# Seeking a minibinder for holo-[acyl-carrier-protein] synthase

The target is holo-[acyl-carrier-protein] synthase from Gammaproteobacteria.

Target sequence: MISGIGTDLIYIERIDATWQRFGERFLKRLLSENEYRQFESRGRDVRYLAKRFAAKEAAAKALGVGIGARARLCEIEVLNNPLGKPELSFYGAAADTIREQGIVGSHIALTDESDLAQAFVVFER

Starting binder: QSAFEIAESMMEIAKGGIGLDETVRLFLLVFEPDGEESEEERKEREEALAELQAYVAKLQAEQAAAQ

Modelled complex:
């Protein structure tokens, strides 16, 4: 049973401008530790950041929560399986929220084109 | 760097006129407290957020009026 759906679309330029102005403060609040290492290994690509922001915003919308104590963006992790498919993992307060809502499955799609990044998230219970 | 300086930076980023809701969300992300926040820090953050939201609402109204 679908329990939530969320989508988000962001201009990569807006992510770039935010990163240039706020540096590590932005990165540490956006990325999990594993994502930070992946970001570095992929050459610190701003498109990576934009897709992560869109993904985590889409996940927060699908949960019906705002950015904050109940679901921090660095606690919503998007990495890839061996086939390159994006997969969601949750930690801390975000994991607690997932459990409290009875969510048993998650699905995500990511894309970027030209100057935009987009994500789509579906939760099941 | 003060909450008002951060809000001013986000207002400049918002001048692109597109994705204004994301600009407010980016402010909230960047200004998320690292630990316990003092009452004074919370009030400053809330005031800066209100200024940014007012600025974004002004830009949205200007876009609507231009239609």
């Amino acid at each position: 049973m679908i329990s939530g759906i969320g989508t988000d679309l962001i201009y990569i330029e807006r992510i770039d401008a935010t990163w240039q102005r706020f540096g590590e403060r932005f990165l540490k609040r956006l990325l999990s530790e594993n994502e930070y290492r992946q970001f570095e290994s992929r050459g610190r690509d701003v498109r990576y950041l934009a897709k992560r922001f869109a993904a985590k915003e889409a996940a927060a919308k699908a949960l019906g929560v705002g950015i904050g104590a109940r679901a921090r963006l660095c606690e919503i992790e998007v990495l890839n399986n061996p086939l390159g498919k994006p997969e969601l993992s949750f930690y801390g307060a975000a994991a607690d929220t997932i459990r409290e809502q009875g969510i048993v499955g998650s699905h995500i799609a990511l894309t970027d084109e030209s100057d935009l990044a987009q994500a789509f998230v579906v939760f099941e219970r | 760097q003060s909450a008002f300086e951060i809000a001013e930076s986000m207002m400049e980023i918002a001048k692109g006129g597109i994705g204004l809701d994301e600009t407010v969300r980016l402010f909230l992300l960047v200004f998320e407290p690292d630990g316990e926040e003092s009452e004074e820090e919370r009030k400053e953050r809330e005031e800066a957020l209100a200024e940014l939201q007012a600025y974004v609402a002004k830009l949205q109204a200007e876009q609507a009026a231009a239609q």

All structures and binding outcomes here are computed predictions, not measurements.

## Step 1: E22M, T23S, L26Q, A50K

On the binder's second helix, Glu22 rests on target Ile10, Thr23 grazes Arg14, and Leu26 nestles among Arg14, Ile15, Phe26 and Phe53. Binder Ala50 has no steady partner. The predicted verdict is greatly reduced binding, and the starting design remains the baseline. No reliable pose emerges. A polar amide at position 26 may suit those greasy surroundings poorly, though no replacement is tested alone.

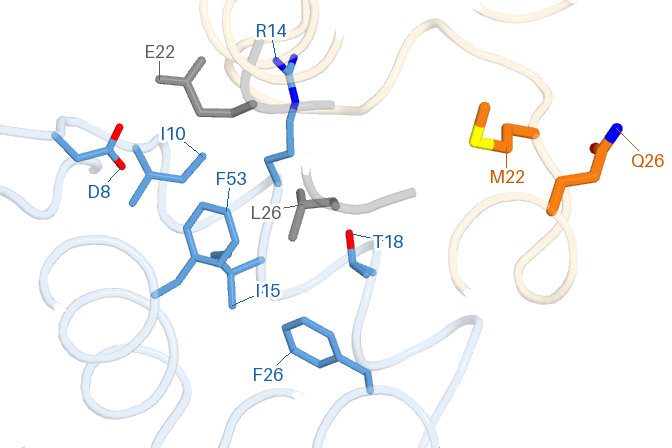
L26Q and E22M overlaid on the baseline pose, with old side chains gray, new ones orange, and target residues including Ile10, Arg14 and Phe53 blue. Dashes in these pictures mark polar contacts in a single prediction; the text counts only contacts that most of the models share.

## Step 2: I6T, V30Q

Binder Ile6 and Val30 both touch target Phe22, and Val30 makes backbone hydrogen bonds with target Arg25 and Arg29. With this pair, predicted binding goes down. The pose is uncertain, but both replacements add polarity where the aromatic ring probably prefers hydrocarbon.

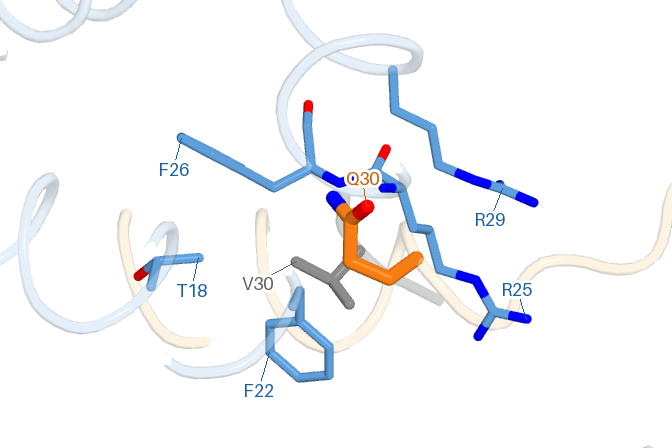
V30Q with target Phe22, Arg25, Phe26 and Arg29.

## Step 3: S9A, I18P

Ser9, on the binder's first helix, touches target Phe22. Loop residue Ile18 lies against target Tyr11 and makes a backbone hydrogen bond with Arg14. All told, the variant is predicted to bind more strongly, and it becomes the baseline. Both positions keep their partners, while Ala9 adds target Arg21 and Pro18 adds target Glu13. Alanine may steady the helix and proline the loop, but their contributions cannot be separated.

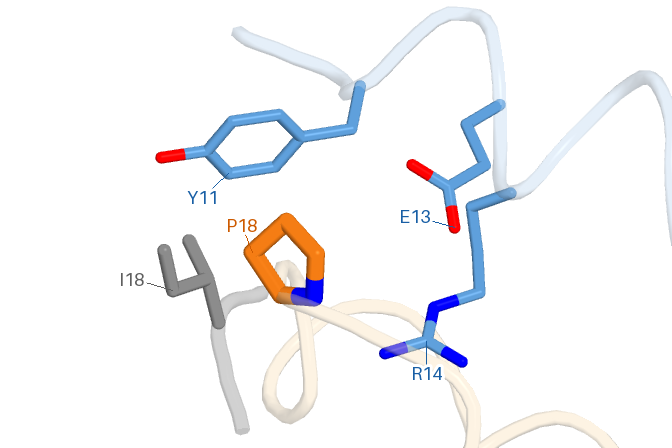
I18P with target Tyr11, Glu13 and Arg14.

## Step 4: R25T, E32L

Binder Arg25 forms salt bridges with target Asp8 and Glu57, as binder Glu32 does with target Arg72. The computed verdict is reduced binding. Thr25 hydrogen-bonds to Glu57 and Leu32 leans on Arg72, but the pose shifts and the first helix loses contacts with target Phe22. Neutral side chains apparently do not make up for the lost charge pairs.

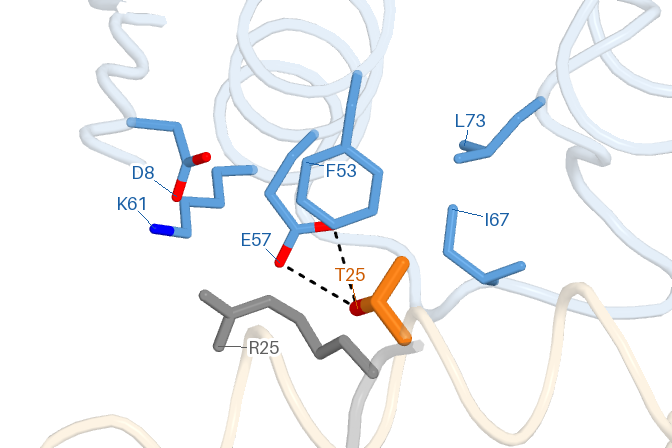
R25T with target Asp8, Phe53, Glu57 and Lys61.

## Step 5: L26V, E32L

In the baseline, Leu26 contacts target Arg14 and Phe53, and Glu32 engages target Arg29 and Arg72. Here, modelled binding goes down sharply, with no dependable pose. Since E32L still allows a pose in step 4, suspicion falls on Val26, which is shorter than leucine and less comfortable in a helix.

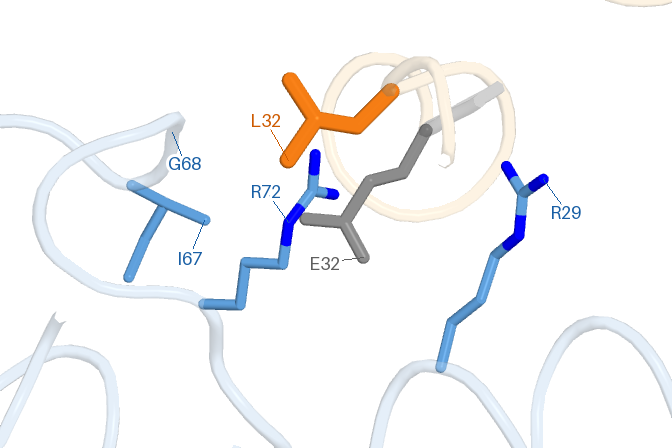
E32L with target Arg29, Gly68 and Arg72.

## Step 6: R25E, E32T

Binder Arg25 pairs with target Asp8 and Glu57, and binder Glu32 with target Arg72. Overall, this variant is expected to bind more weakly. Glu25 sets its negative charge beside Glu57, while Thr32 keeps the backbone hydrogen bond with target Arg29 but loses Arg72. Poorer charge matching is the likely cause.

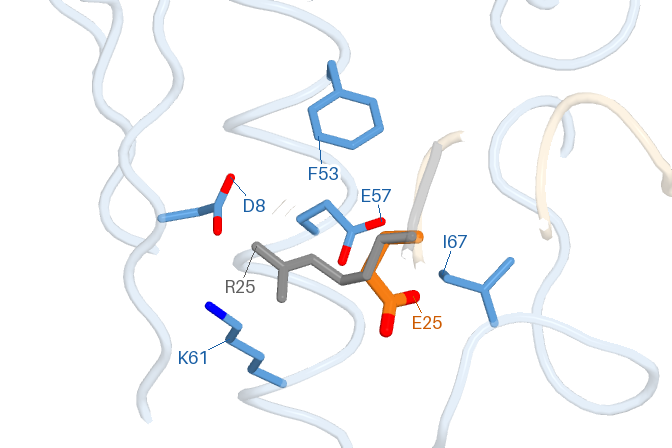
R25E with target Asp8, Glu57 and Lys61.

## Step 7: I6M, L20K, E22Q, F31A

Binder Ile6 touches target Phe22, and Leu20 brushes target Arg14. Binder Glu22 hydrogen-bonds to the target backbone at Tyr11, and Phe31 has a backbone hydrogen bond with target Arg25. The verdict is a large loss of predicted binding. Without a trustworthy pose, contacts cannot show which replacement is responsible.

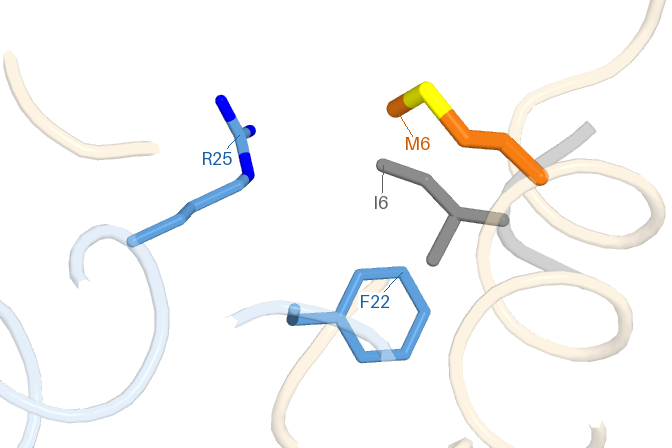
I6M overlaid on the baseline pose, with target Phe22 and Arg25.

## Step 8: L20K, E22I, V30K, F31R

Binder Leu20 skims target Arg14, and Glu22 meets target Ile10 and Tyr11. Binder Val30 lies on target Phe22 and Arg25, and Phe31 has a backbone hydrogen bond with that arginine. Predicted binding falls steeply, and the binder finds no definite placement. New positive charges near target Arg25 and Arg29 may be repelled.

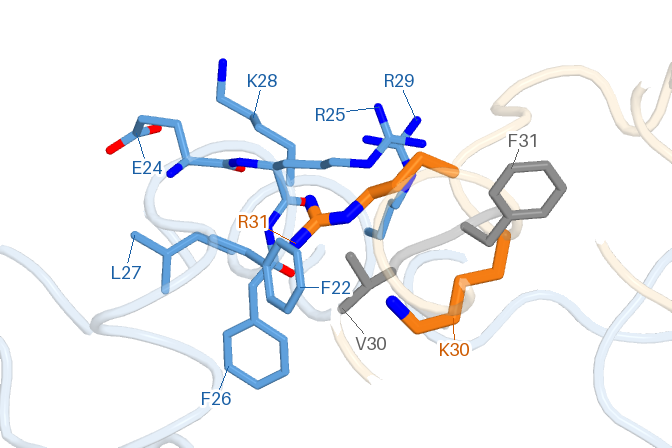
V30K and F31R overlaid on the baseline pose, with target Phe22, Arg25, Lys28 and Arg29.

## Step 9: I13M, P18I

Binder Ile13 rests against target Ala17 and Arg21, and Pro18 against target Tyr11 and Glu13. All told, the variant is predicted to bind about as well as the baseline, which is retained. Met13 reaches target Thr18 but loses a backbone hydrogen bond with Arg14, and Ile18 gives up Glu13. Gains and losses may cancel, or both sites may tolerate different nonpolar shapes.

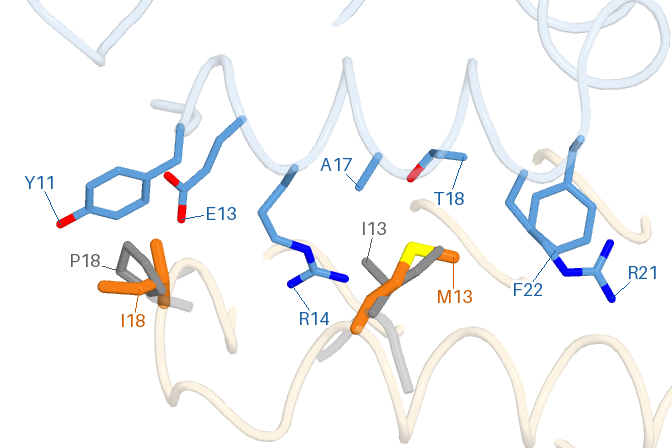
I13M and P18I with target Tyr11, Glu13, Ala17, Thr18 and Arg21.

## Step 10: E22M, L29N

Binder Glu22 bonds to the backbone of target Tyr11, while Leu29 sits among target Phe26, Arg29, Leu30, Phe53 and Leu73. The modelled verdict is much weaker binding. Met22 packs more widely but forfeits the hydrogen bond. Asn29 bonds to the Arg29 backbone yet loses Leu30 and Phe53. Placing an amide in this hydrophobic pocket is probably costly, though Met22 may share the blame.

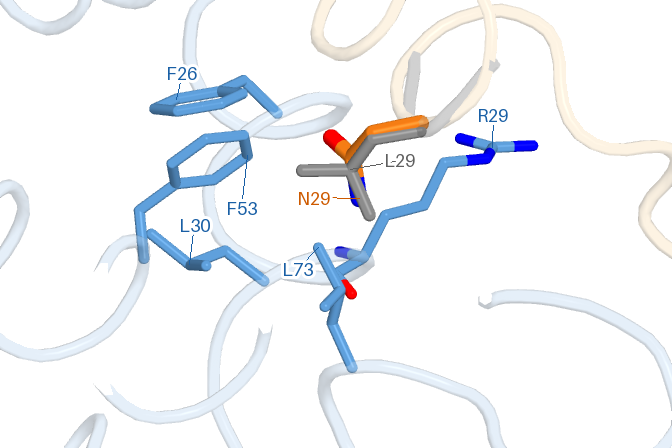
L29N with target Phe26, Arg29, Leu30, Phe53 and Leu73.

## Step 11: I6V, P18Q, L20M, R25T

Binder Ile6 touches target Phe22, Pro18 meets target Tyr11 and Glu13, Leu20 grazes target Arg14, and Arg25 pairs with target Asp8 and Glu57. For this set, computed binding drops far. No clear pose results. Threonine cannot form the salt bridges, which plausibly accounts for part of the loss.

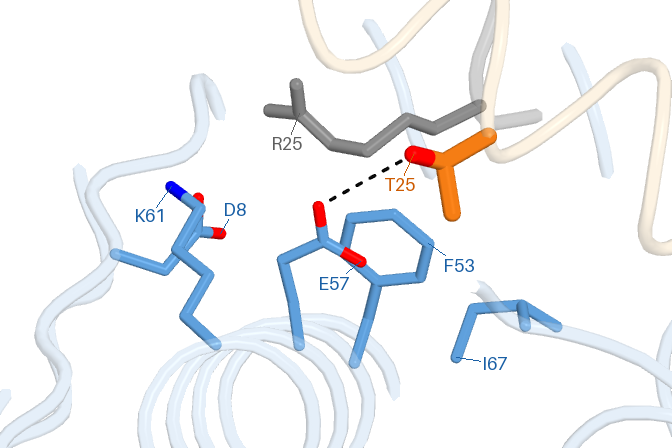
R25T with target Asp8, Phe53 and Glu57.

## Step 12: I6V, P18M, E22P, E32V

Binder Ile6, Pro18, Glu22 and Glu32 have partners including target Phe22, Tyr11, Ile10 and Arg72, respectively. Taken together, the replacements give far weaker predicted binding. The pose moves, Val6 and Met18 lose steady contact, and Val32 lacks the salt bridge. Pro22 touches target Ile10 and Arg14 without bonding to Tyr11. The damage appears spread across the interface.

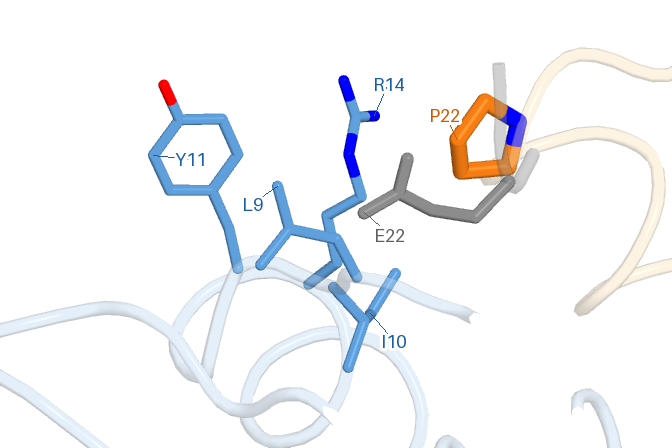
E22P with target Leu9, Ile10, Tyr11 and Arg14.

## Step 13: I6R, A9I

Binder Ile6 and Ala9 share target Phe22, and Ala9 also touches target Arg21. The predicted verdict is reduced binding. Ile9 keeps the same partners, but Arg6 approaches target Arg25, and binder Val30 loses its packing there. Charge repulsion or crowding could explain the decline.

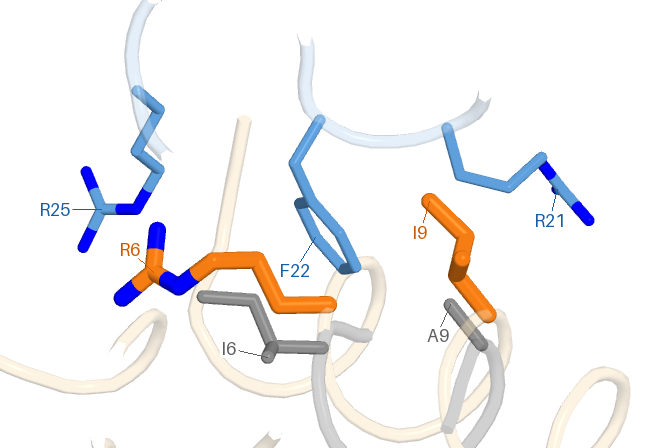
I6R and A9I with target Arg21, Phe22 and Arg25.

## Step 14: T23H, L29M

Binder Thr23 scarcely reaches target Arg14, while Leu29 occupies the pocket around target Leu30 and Phe53. With these replacements, expected binding goes down greatly. His23 gains a hydrogen bond to Arg14, but Met29 misses Leu30, and binder Ile6 and Ala9 leave target Phe22. Methionine may fit the pocket less well, or the bulkier histidine may disturb the binder's seating.

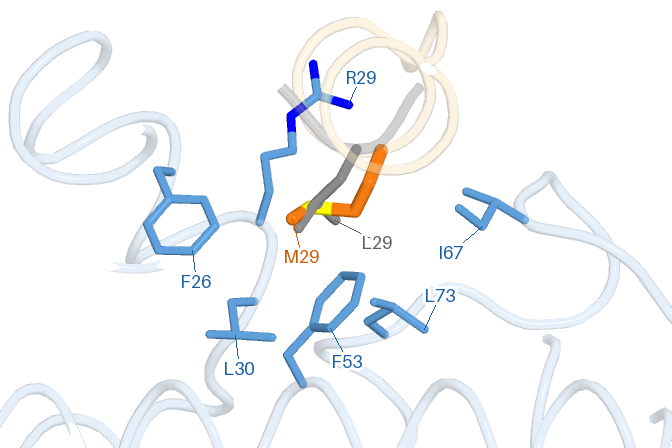
L29M with target Phe26, Leu30, Phe53 and Leu73.

## Step 15: M10F, G16E, E22Q, F31A

Binder Met10 lies on target Phe22, and Gly16 brushes target Glu13. Binder Glu22 bonds to the backbone of target Tyr11, and Phe31 has a backbone hydrogen bond with target Arg25. All told, the variant is predicted to bind far more strongly, and it becomes the baseline.

Phe10 covers target Thr18 as well as Phe22, and Glu16 makes a backbone hydrogen bond with target Arg14. Gln22 bonds to the target backbone at Leu9 and Tyr11, plausibly because an amide both donates and accepts hydrogen bonds. Ala31 makes little contact, and elsewhere binder Glu12 gains a salt bridge with target Arg21. E22Q and F31A also appear in the losing variant of step 7, so the accompanying replacements evidently matter, and none earns sole credit.

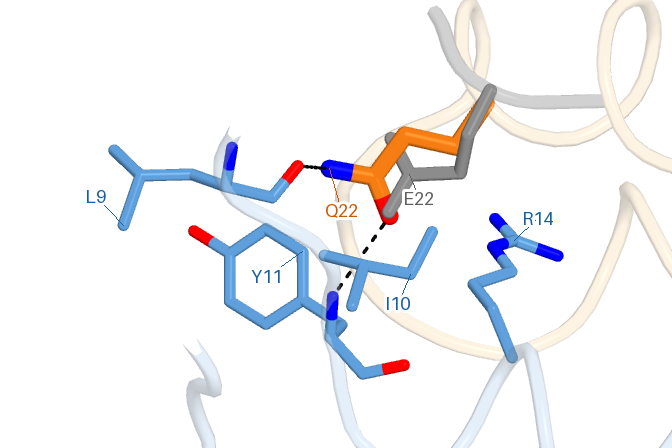
E22Q with target Leu9, Ile10, Tyr11 and Arg14.

## Step 16: I6F, E32F

Binder Ile6 touches target Phe22, and Glu32 pairs with target Arg72. The computed verdict on this pair is reduced binding. Phe6 adds contact with target Arg25 and Phe32 with target Gly68, but the salt bridge disappears and binder Val30 loses some packing. The added rings seem not to repay those losses.

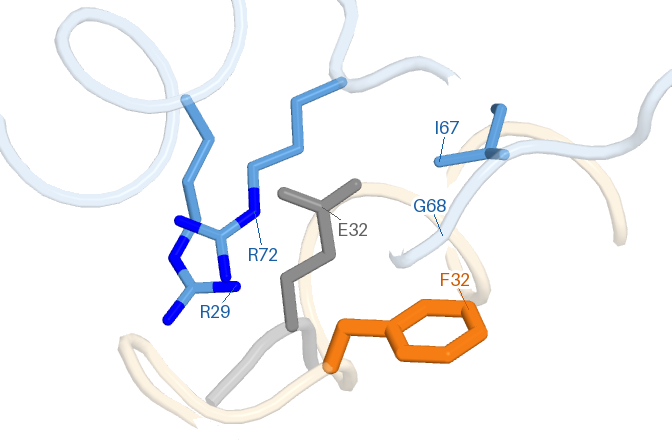
E32F with target Arg29, Gly68 and Arg72.

## Step 17: E16H, L26K

Binder Glu16 has a backbone hydrogen bond with target Arg14, and Leu26 lies against target Arg14 and Phe53. Predicted binding goes down steeply, leaving no credible pose. Lys26 would put a positive charge in a largely nonpolar site beside an arginine. That reading fits the losses with glutamine and valine there, although His16 may contribute.

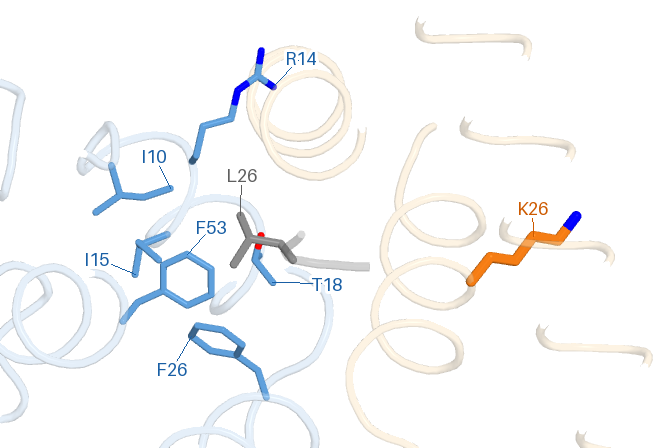
L26K overlaid on the baseline pose, with target Arg14, Ile15, Phe26 and Phe53.

## The resulting design and what the target favors

The best design is the baseline from step 15. It carries S9A, M10F, G16E, I18P, E22Q and F31A, and is predicted to bind far better than the start, with a confidently modelled interface.

Final binder: QSAFEIAEAFMEIAKEGPGLDQTVRLFLLVAEPDGEESEEERKEREEALAELQAYVAKLQAEQAAAQ

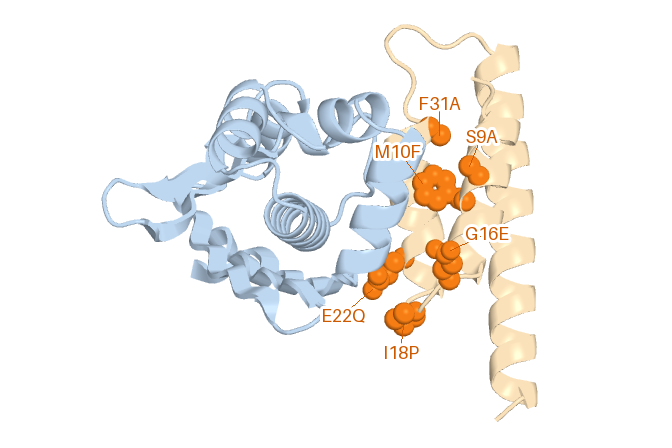
The final complex, with the target pale blue, the binder pale orange, and side chains that differ from the start as orange spheres.

Because replacements always come in groups, preferences at single positions are inferences. The predictions favor a hydrophobic center, with binder Leu26 against target Phe53 and binder Leu29 in the pocket lined by target Phe26, Leu30, Phe53 and Leu73. Shape seems to matter, since even the variants with Val26 or Met29 fare badly. Target Phe22 is best covered by nonpolar side chains, here binder Ile6, Ala9, Phe10 and Val30.

Around this center, the predictions favor matched polar groups. Binder Arg25 meets target Asp8 and Glu57, while binder Glu12, Glu32 and Asp34 meet target Arg21, Arg72 and Arg29, respectively. An amide at binder position 22 suits the target's strand backbone, and the binder loop from 16 to 19 holds target Arg14 through backbone hydrogen bonds. Binder positions 13 and 18 appear to allow some nonpolar variation.

The predictions disfavor polar or charged side chains at binder positions 6, 26, 29 and 30, added positive charge near the target's arginines, and giving up the salt bridges at binder positions 25 and 32 for extra packing.